# Nanobody variants against the arsenical resistance repressor ArsD

Target, ArsD from Eubacteriaceae: MAKIEIFEPELTCVDGVCQMGENADLARINDMVASFADDGWDIVRHNLTMDPSAFVENRTIGTLLVEKGNSVLPVTLVNGKIVKMREYPSALEFVKWFSGETN

Starting binder, a nanobody (VHH) of 119 residues: EVQLVESGGGVVQPGGSLRLSCAASGFSIGSSIVYWYRQAAGIERELIASISKGGITDYVDSVKGRFTISRDNSENTMYLQMNSLRAEDTGLYYCAALHRVGGEYYQYWGQGTLVTVSS

Co-folded model of the target and the binder:
């Protein structure tokens, strides 16, 4: 089963409403990821504000940020490999990765 | 025994509509991610539509606005409504499901139903 990790930009919170960098669609993305995680799919989110050690411990992410800057976030890894940058995955992309399309 | 059985395929003119059905037995469609693949001759199959357990739907760009995935948990059946059909939509359409039982994940496929769009 695929392990999905999403490395996310810093949070900005105003009056209880939080955004990740310039991404204004946070509620939809949170709901989508939460729905799949509630079904037992292996999704881990690392936010730069809340979990900075994850960004240091993952050499792929650390190198990427040094080379390209924080603007590449969000970055999605499937089994440790970068599959998407700058954008969150679509629901169809999650299903594709869960189904193991290369089988 | 688990089964997914597709129906509703056929021959239709460009611009026409078809509704595909996928009847499930042996598991609950309401506790699964369900989805449709299609496969044209000589091409690898393409994931075109999905609906999550929580009801989140998504589509490949080539069918957005024309195809609608839905499910009826009381009939244990999912559907694909296909409108404004084009010749490039011709192919075998398979339903599939990702189902969780006892902490294990299972993937099930149907046998496919043929859709032909020709004048």
């Amino acid at each position: 089963m695929a392990k999905i990790e999403i490395f996310e930009p810093e949070l900005t919170c105003v009056d209880g409403v939080c955004q990740m960098g310039e991404n204004a669609d946070l509620a939809r993305i949170n709901d989508m990821v939460a729905s799949f995680a509630d079904d037992g799919w292996d999704i881990v989110r690392h936010n730069l504000t809340m979990d900075p050690s994850a960004f240091v411990e993952n050499r792929t992410i650390g190198t990427l940020l040094v080379e390209k800057g924080n603007s590449v976030l969000p970055v999605t890894l499937v089994n440790g490999k970068i599959v998407k940058m700058r954008e969150y995955p679509s629901a169809l992309e999650f299903v594709k990765w869960f189904s193991g399309e290369t089988n | 025994e688990v089964q997914l059985v597709e129906s509703g395929g056929g021959v239709v003119q460009p611009g026409g509509s078809l509704r595909l059905s996928c009847a499930a037995s042996g598991f609950s469609i309401g506790s699964s991610i369900v989805y449709w693949y299609r496969q044209a001759a000589g091409i690898e199959r393409e994931l075109i539509a999905s609906i999550s357990k929580g009801g989140i739907t998504d589509y490949v760009d080539s069918v957005k606005g024309r195809f609608t995935i839905s499910r009826d948990n009381s009939e244990n059946t999912m559907y694909l409504q296909m409108n404004s059909l084009r010749a490039e939509d011709t192919g075998l359409y398979y339903c599939a499901a990702l189902h969780r039982v006892g902490g294990e994940y299972y993937q099930y496929w149907g046998q496919g139903t043929l859709v032909t769009v020709s004048s």

The site on ArsD is largely helical. Target M32, F36, W41, L92, V95 and F98 supply a hydrophobic surface, accompanied by the polar D39, S90 and S99 and the loop residues M1 and G40. The binder meets it with all three CDRs and part of its framework. Residues are numbered sequentially along each chain, without an antibody numbering scheme.

All structures here are modelled, so every effect on binding is a prediction rather than a measurement. Each design is made from, and compared with, the working design, meaning the best one so far.

## 1. S50K

Binder S50, in CDR2, rests against target V95. Changing it to lysine is predicted to be a large regression from the working design. The variant has no reliable bound pose, probably because a long, charged side chain fits poorly where a small one meets a hydrophobic surface. S50 stays.

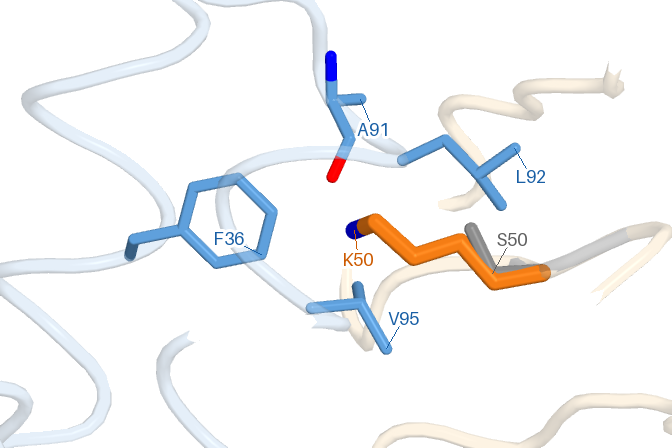
S50K overlaid on the earlier pose, with the old side chain in gray, the new one in orange, and target F36, A91, L92 and V95 in blue. These views use one predicted model apiece and draw its polar contacts as dashes; the description keeps to bonds found in a majority of the models.

## 2. D58N

Binder D58, in CDR2, hydrogen-bonds to target S90 and to the backbone of A91 and L92, and also lies against those two residues. In terms of predicted binding, D58N makes the binder far inferior to the working design. No dependable complex emerges. Asparagine has almost the same shape as aspartate, which suggests that the charged carboxylate, with both oxygens accepting hydrogen bonds, is what matters.

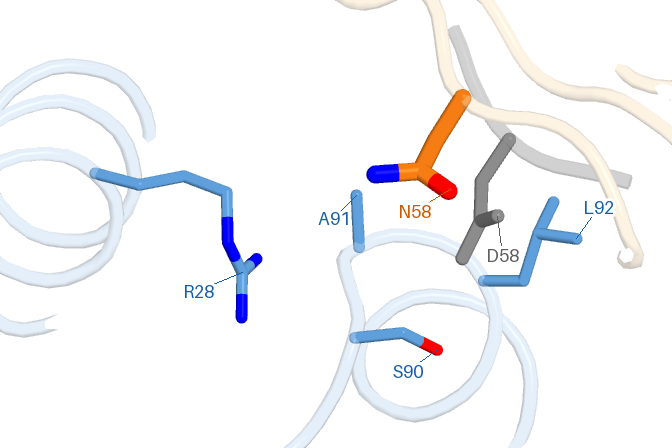
D58N with target R28, S90, A91 and L92.

## 3. D58H

Histidine now replaces the aspartate that engages target S90, A91 and L92. Introduced into the binder, D58H gives a computed affinity that is severely compromised, and the pose is uncertain. Like asparagine, histidine presumably cannot match a carboxylate as a partner for backbone NH groups, and its ring adds bulk. D58 is kept.

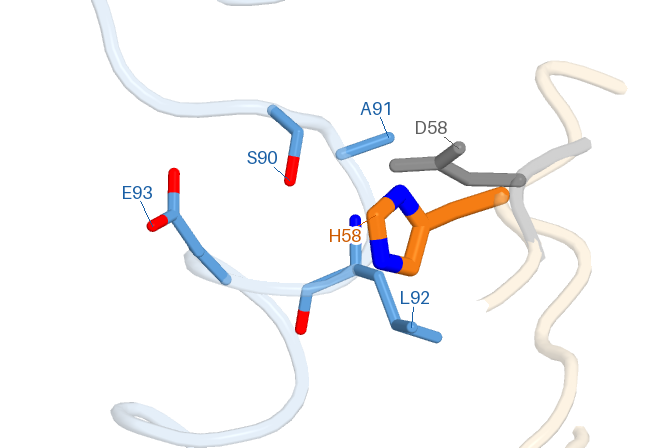
D58H overlaid on the earlier pose, with target S90, A91, L92 and E93.

## 4. K53H and L98T

Binder K53, in CDR2, forms a salt bridge with target D39, while binder L98, in CDR3, sits against target W41, F98 and S99. In the K53H and L98T mutant, predicted binding is greatly diminished. The binder cannot be placed with confidence. Losing either the charge pair or the hydrophobic bulk could be responsible, and the effects cannot be separated. Neither mutation is kept.

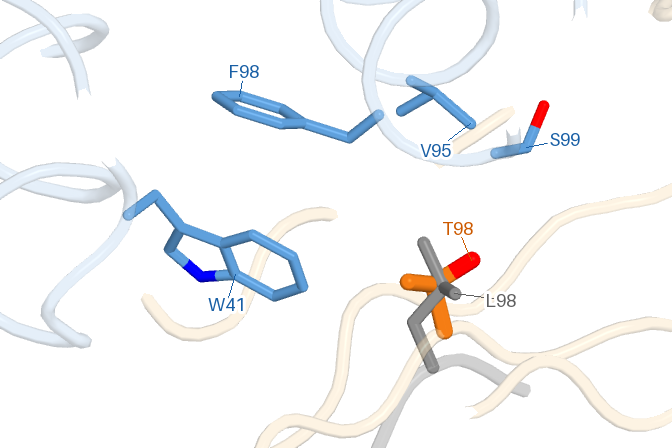
L98T with target W41, V95, F98 and S99.

## 5. I56K and Q107N

Binder I56, in CDR2, touches target M32, and binder Q107, in CDR3, touches target S99. With I56K and Q107N, the binder is expected to hold the target less firmly. Its new contacts are uncertain. Lysine may be a poor neighbour for methionine, or the shorter asparagine may lack reach, but neither mutation is tested alone. Both are dropped.

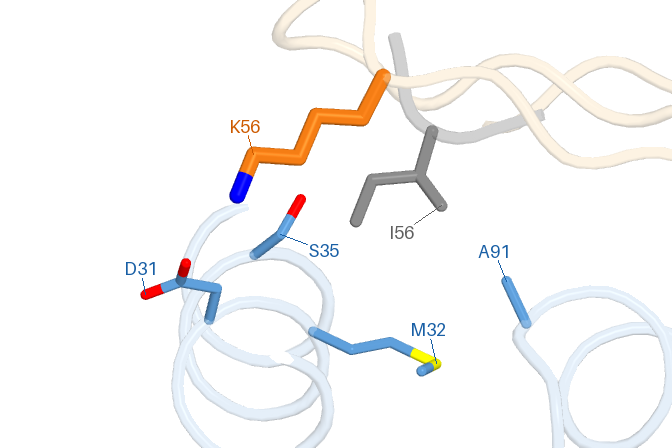
I56K with target D31, M32, S35 and A91.

## 6. Q107R

The binder is modified through Q107R, at the glutamine that lies against target S99, and its predicted affinity holds steady. Arginine keeps that contact and adds a hydrogen bond to the S99 backbone. The bond may only repay the cost of ordering a flexible side chain and displacing water. Q107 remains.

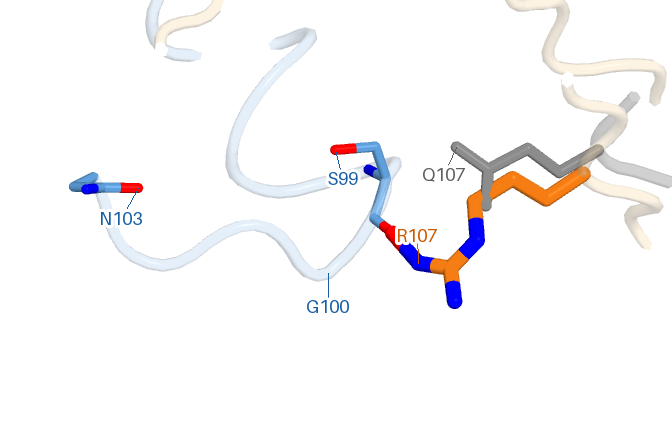
Q107R with target S99, G100 and N103.

## 7. R100N

Binder R100, in CDR3, only grazes target D39 and G40. R100N is predicted to bring essentially no change from the working design. Asparagine hydrogen-bonds to the backbone of target G40, but probably trades a bond with water for one of similar value. The mutation is not carried forward.

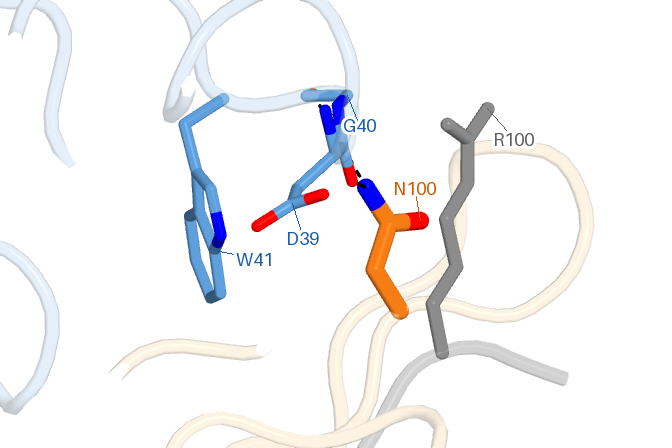
R100N with target D39, G40 and W41.

## 8. L98E

Glutamate replaces the binder leucine that meets target W41, F98 and S99. For modelled binding, L98E leaves the binder far inferior to the working design, with no trustworthy pose. The likely problem is the cost of burying a negative charge against aromatic side chains.

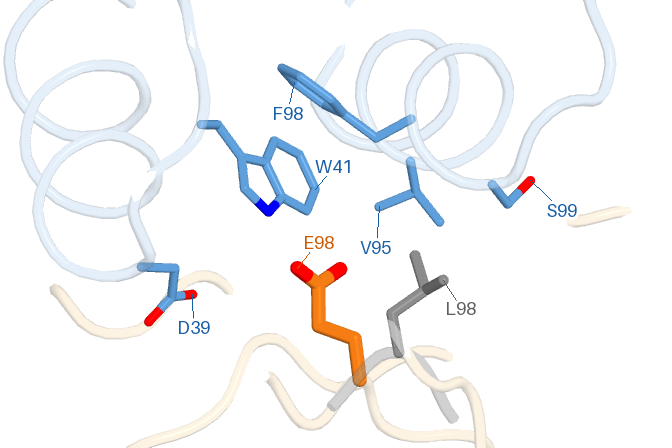
L98E with target D39, W41, V95, F98 and S99.

## 9. L98F

The same leucine, beside target W41, F98 and S99, becomes phenylalanine. L98F gives a predicted affinity that is badly compromised, and no convincing complex forms. Hydrophobicity alone appears insufficient here, as a broad, rigid ring may not fit among the target's own rings. The working design is unchanged.

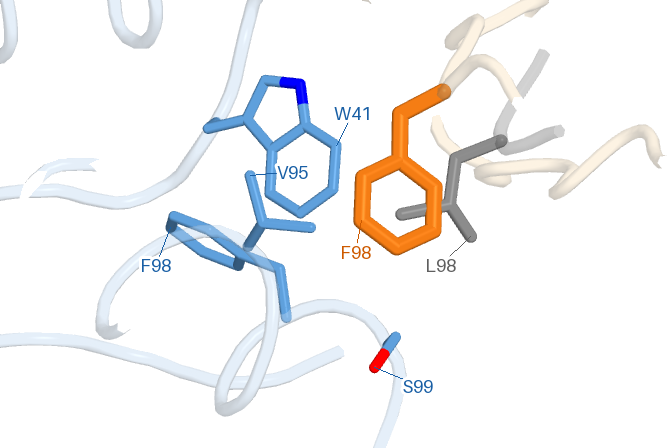
Binder L98F with target W41, V95, F98 and S99.

## 10. R100L

Leucine replaces the binder arginine that brushes target D39 and G40. In the R100L mutant, predicted binding is enhanced. L100 settles against target M1, G40 and W41. Since a polar replacement makes little difference in design 7, the gain plausibly comes from covering nonpolar surface on the methionine and tryptophan. R100L enters the working design.

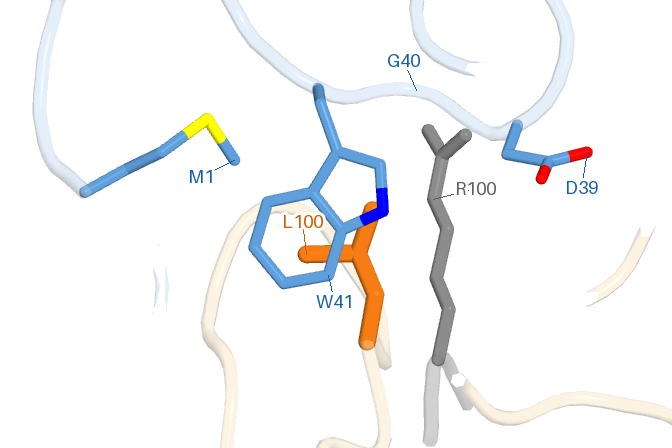
R100L with target M1, D39, G40 and W41.

## 11. S50F

Phenylalanine takes the place of the small binder serine next to target V95. With S50F, the binder is predicted to hold the target much less firmly, and its placement is unresolved. A hydrophobic ring fails much as lysine does, which points to limited room more than to charge. S50 stays.

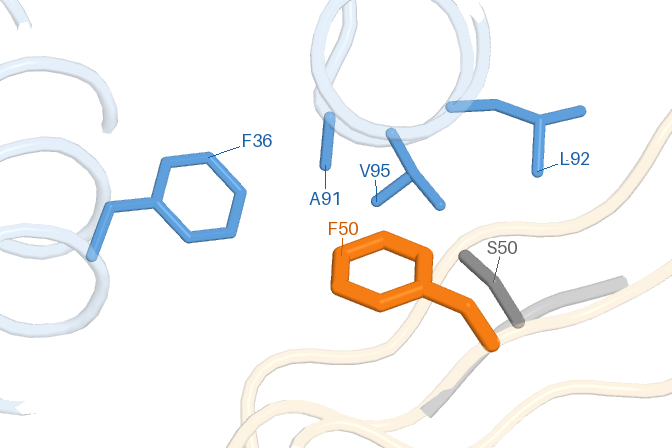
S50F with target F36, A91, L92 and V95.

## 12. Q107R

With L100 in place, binder Q107 makes only glancing contact with target S99. When the binder is modified through Q107R, its computed affinity holds steady. Arginine again lies against target S99 and bonds to its backbone, but the added contact brings no evident benefit. Glutamine is retained.

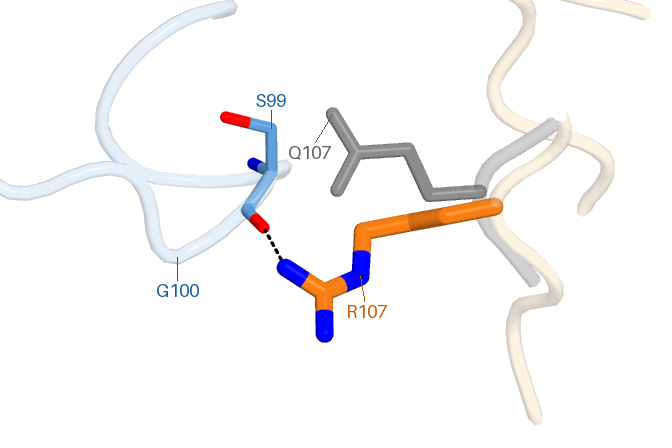
Q107R with target S99 and G100.

## 13. L98M

Methionine replaces the binder leucine that contacts target W41, F98 and S99. L98M is a predicted improvement on the working design. M98 keeps those partners and also reaches target V95. Elsewhere, binder Y37 picks up a hydrogen bond to target S99, as in the starting design, while binder I33 loses contact with target F98 and binder Y105 with target M1.

A flexible, unbranched side chain probably follows this surface better than leucine or phenylalanine does. L98M is carried forward with R100L.

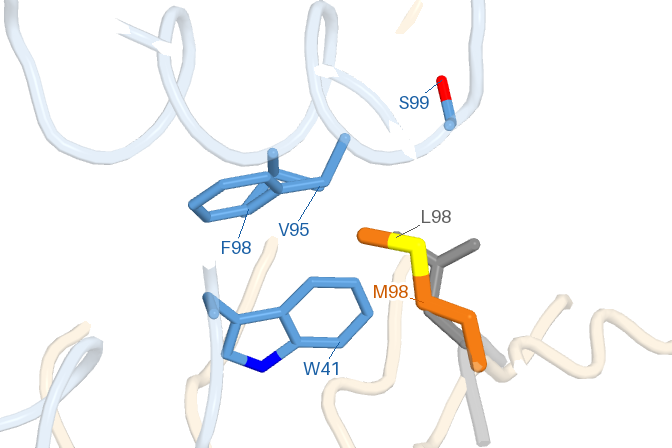
L98M with target W41, V95, F98 and S99.

## 14. K53Y

Binder K53 lies against target D39, though the working design lacks the starting salt bridge. In terms of expected binding, K53Y makes the binder far inferior. No pose is well supported. Lysine may still offer a useful positive charge near the aspartate, or a ring may be too bulky. Both readings are compatible with design 4, which includes K53H. K53 is kept.

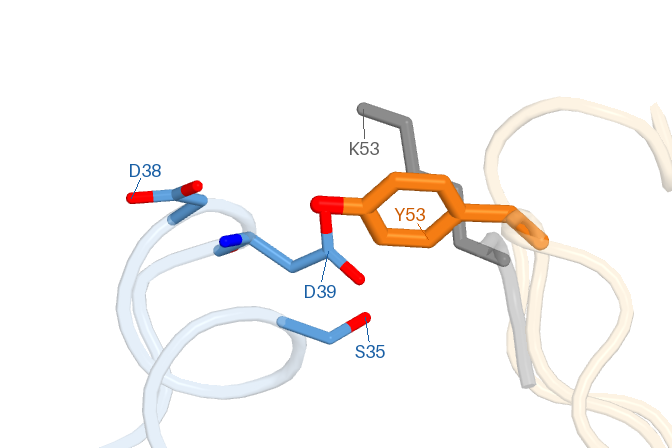
K53Y overlaid on the earlier pose, with target S35, D38 and D39.

## 15. M98V

Binder M98 spans target W41, V95, F98 and S99. Introducing M98V gives a reduced predicted affinity. Valine touches only target W41, although binder I33 regains contact with target F98. The short, branched side chain seems unable to reach across the patch, and methionine stays.

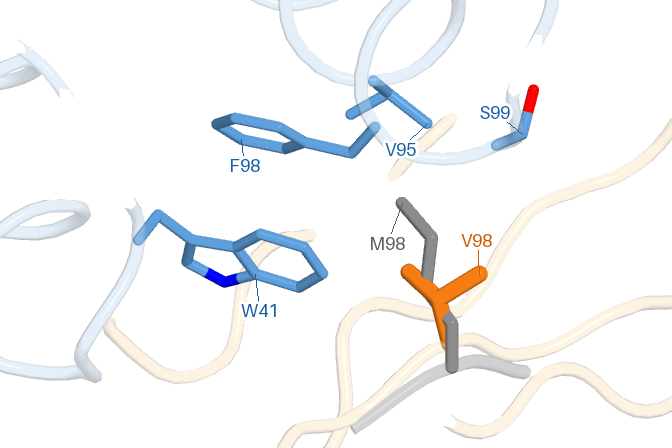
M98V with target W41, V95, F98 and S99.

## 16. Y35F

Binder Y35, in CDR1, rests on target V95 and S99, and Y35F removes only its hydroxyl. In this mutant, computed binding is sharply diminished and the pose becomes unreliable. The contacts do not explain so large an effect, since the tyrosine shows no hydrogen bond to the target. Y35 is retained.

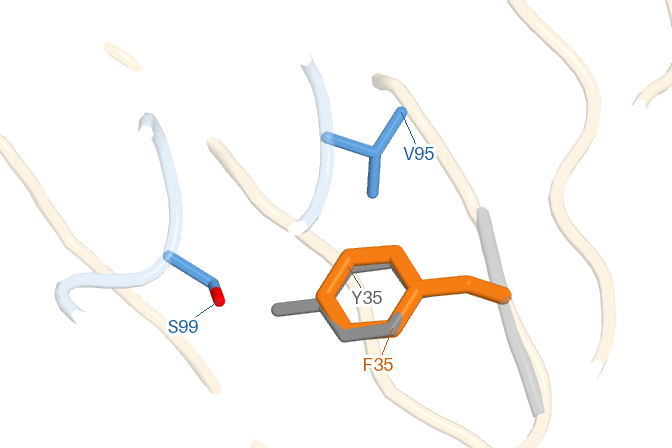
Y35F overlaid on the earlier pose, with target V95 and S99.

## 17. M98I

Isoleucine replaces the binder methionine lying across target W41, V95, F98 and S99. With M98I, the binder is predicted to hold the target less firmly. I98 keeps target W41 and F98 but loses V95 and S99. Binder I33 gains contact with target F98, and binder Q107 with target S99, apparently without compensating. As with valine, branching near the backbone and shorter reach probably spoil the fit. M98 remains.

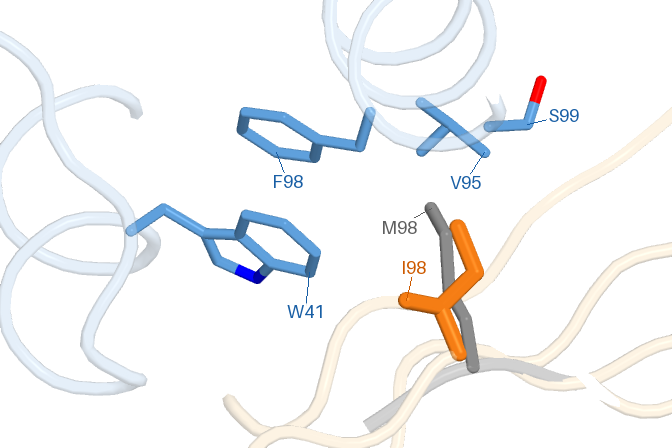
M98I with target W41, V95, F98 and S99.

## 18. S50W

The binder is modified through S50W, at the serine adjoining target V95, and its predicted affinity falls steeply. No credible bound arrangement emerges. Lysine, phenylalanine and tryptophan differ in chemistry but are all much larger than serine, so crowding is the simplest shared explanation. S50 stays.

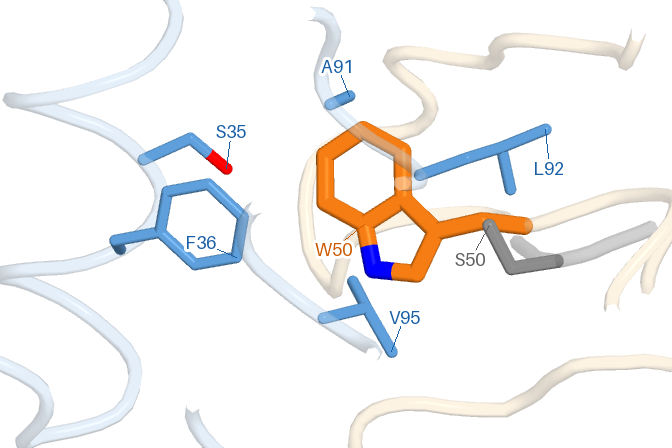
S50W with target S35, F36, A91, L92 and V95.

## 19. T57I and Y105R

Binder T57, in CDR2, has no persistent contact with the target, while binder Y105, in CDR3, leans on target W41. Together, T57I and Y105R are a predicted improvement on the working design. R105 keeps the W41 contact and hydrogen-bonds to the backbone of target F98 and S99, whereas I57 still makes no lasting contact. Binder I33 also regains target F98, and binder Q107 regains target S99.

Arginine can lie along an aromatic ring while donating hydrogen bonds to carbonyls, which may suit this spot. An indirect effect of T57I on CDR2 is also possible, so the gain belongs to the pair. Both are kept.

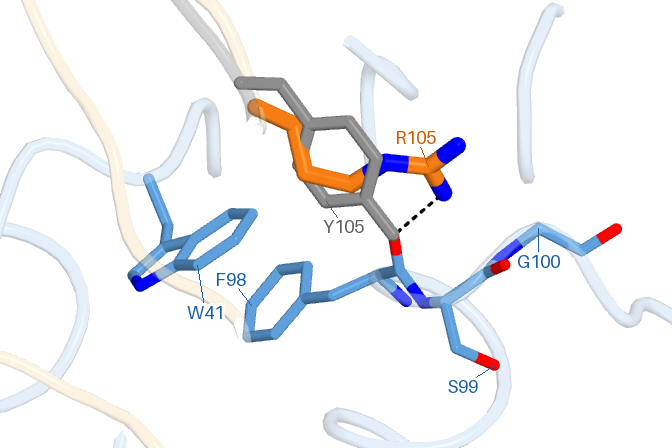
Y105R with target W41, F98, S99 and G100.

## The best design

Design 19 is the best of the series. It carries T57I, L98M, R100L and Y105R, and is predicted to bind far better than the starting design. Its complex is modelled with confidence and also shows a salt bridge between binder framework residue R45 and target E101.

Final binder: EVQLVESGGGVVQPGGSLRLSCAASGFSIGSSIVYWYRQAAGIERELIASISKGGIIDYVDSVKGRFTISRDNSENTMYLQMNSLRAEDTGLYYCAAMHLVGGERYQYWGQGTLVTVSS

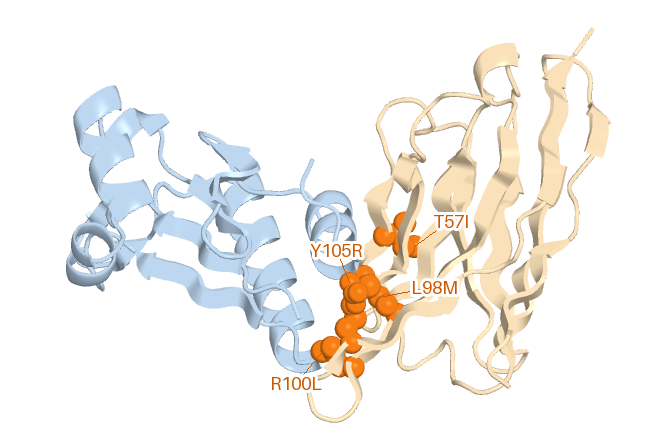
The whole final complex, with the target in pale blue, the binder in pale orange and the side chains that differ from the start as orange spheres.

## What ArsD wants from a binder

The predictions favor closely fitted hydrophobic cover over target W41, V95 and F98. Methionine is the best residue tried at binder position 98, and leucine at position 100 extends the cover to target M1. Binder I33, Y35, L47 and I56 supply further nonpolar contact across the site.

Among the binder's polar residues, the predictions favor aspartate at 58 for target S90 and the adjacent backbone, a small serine at 50 beside target V95, and lysine at 53 beside target D39. Arginine at 105, which bonds to the target backbone, is favored in combination with isoleucine at 57. An added hydrogen bond from N100 or R107 brings no clear predicted gain.

The changes to avoid in the binder, going by these models, are large side chains at 50, loss of the carboxylate at 58, loss of the hydroxyl at 35, tyrosine at 53, and acidic, aromatic or β-branched residues at 98.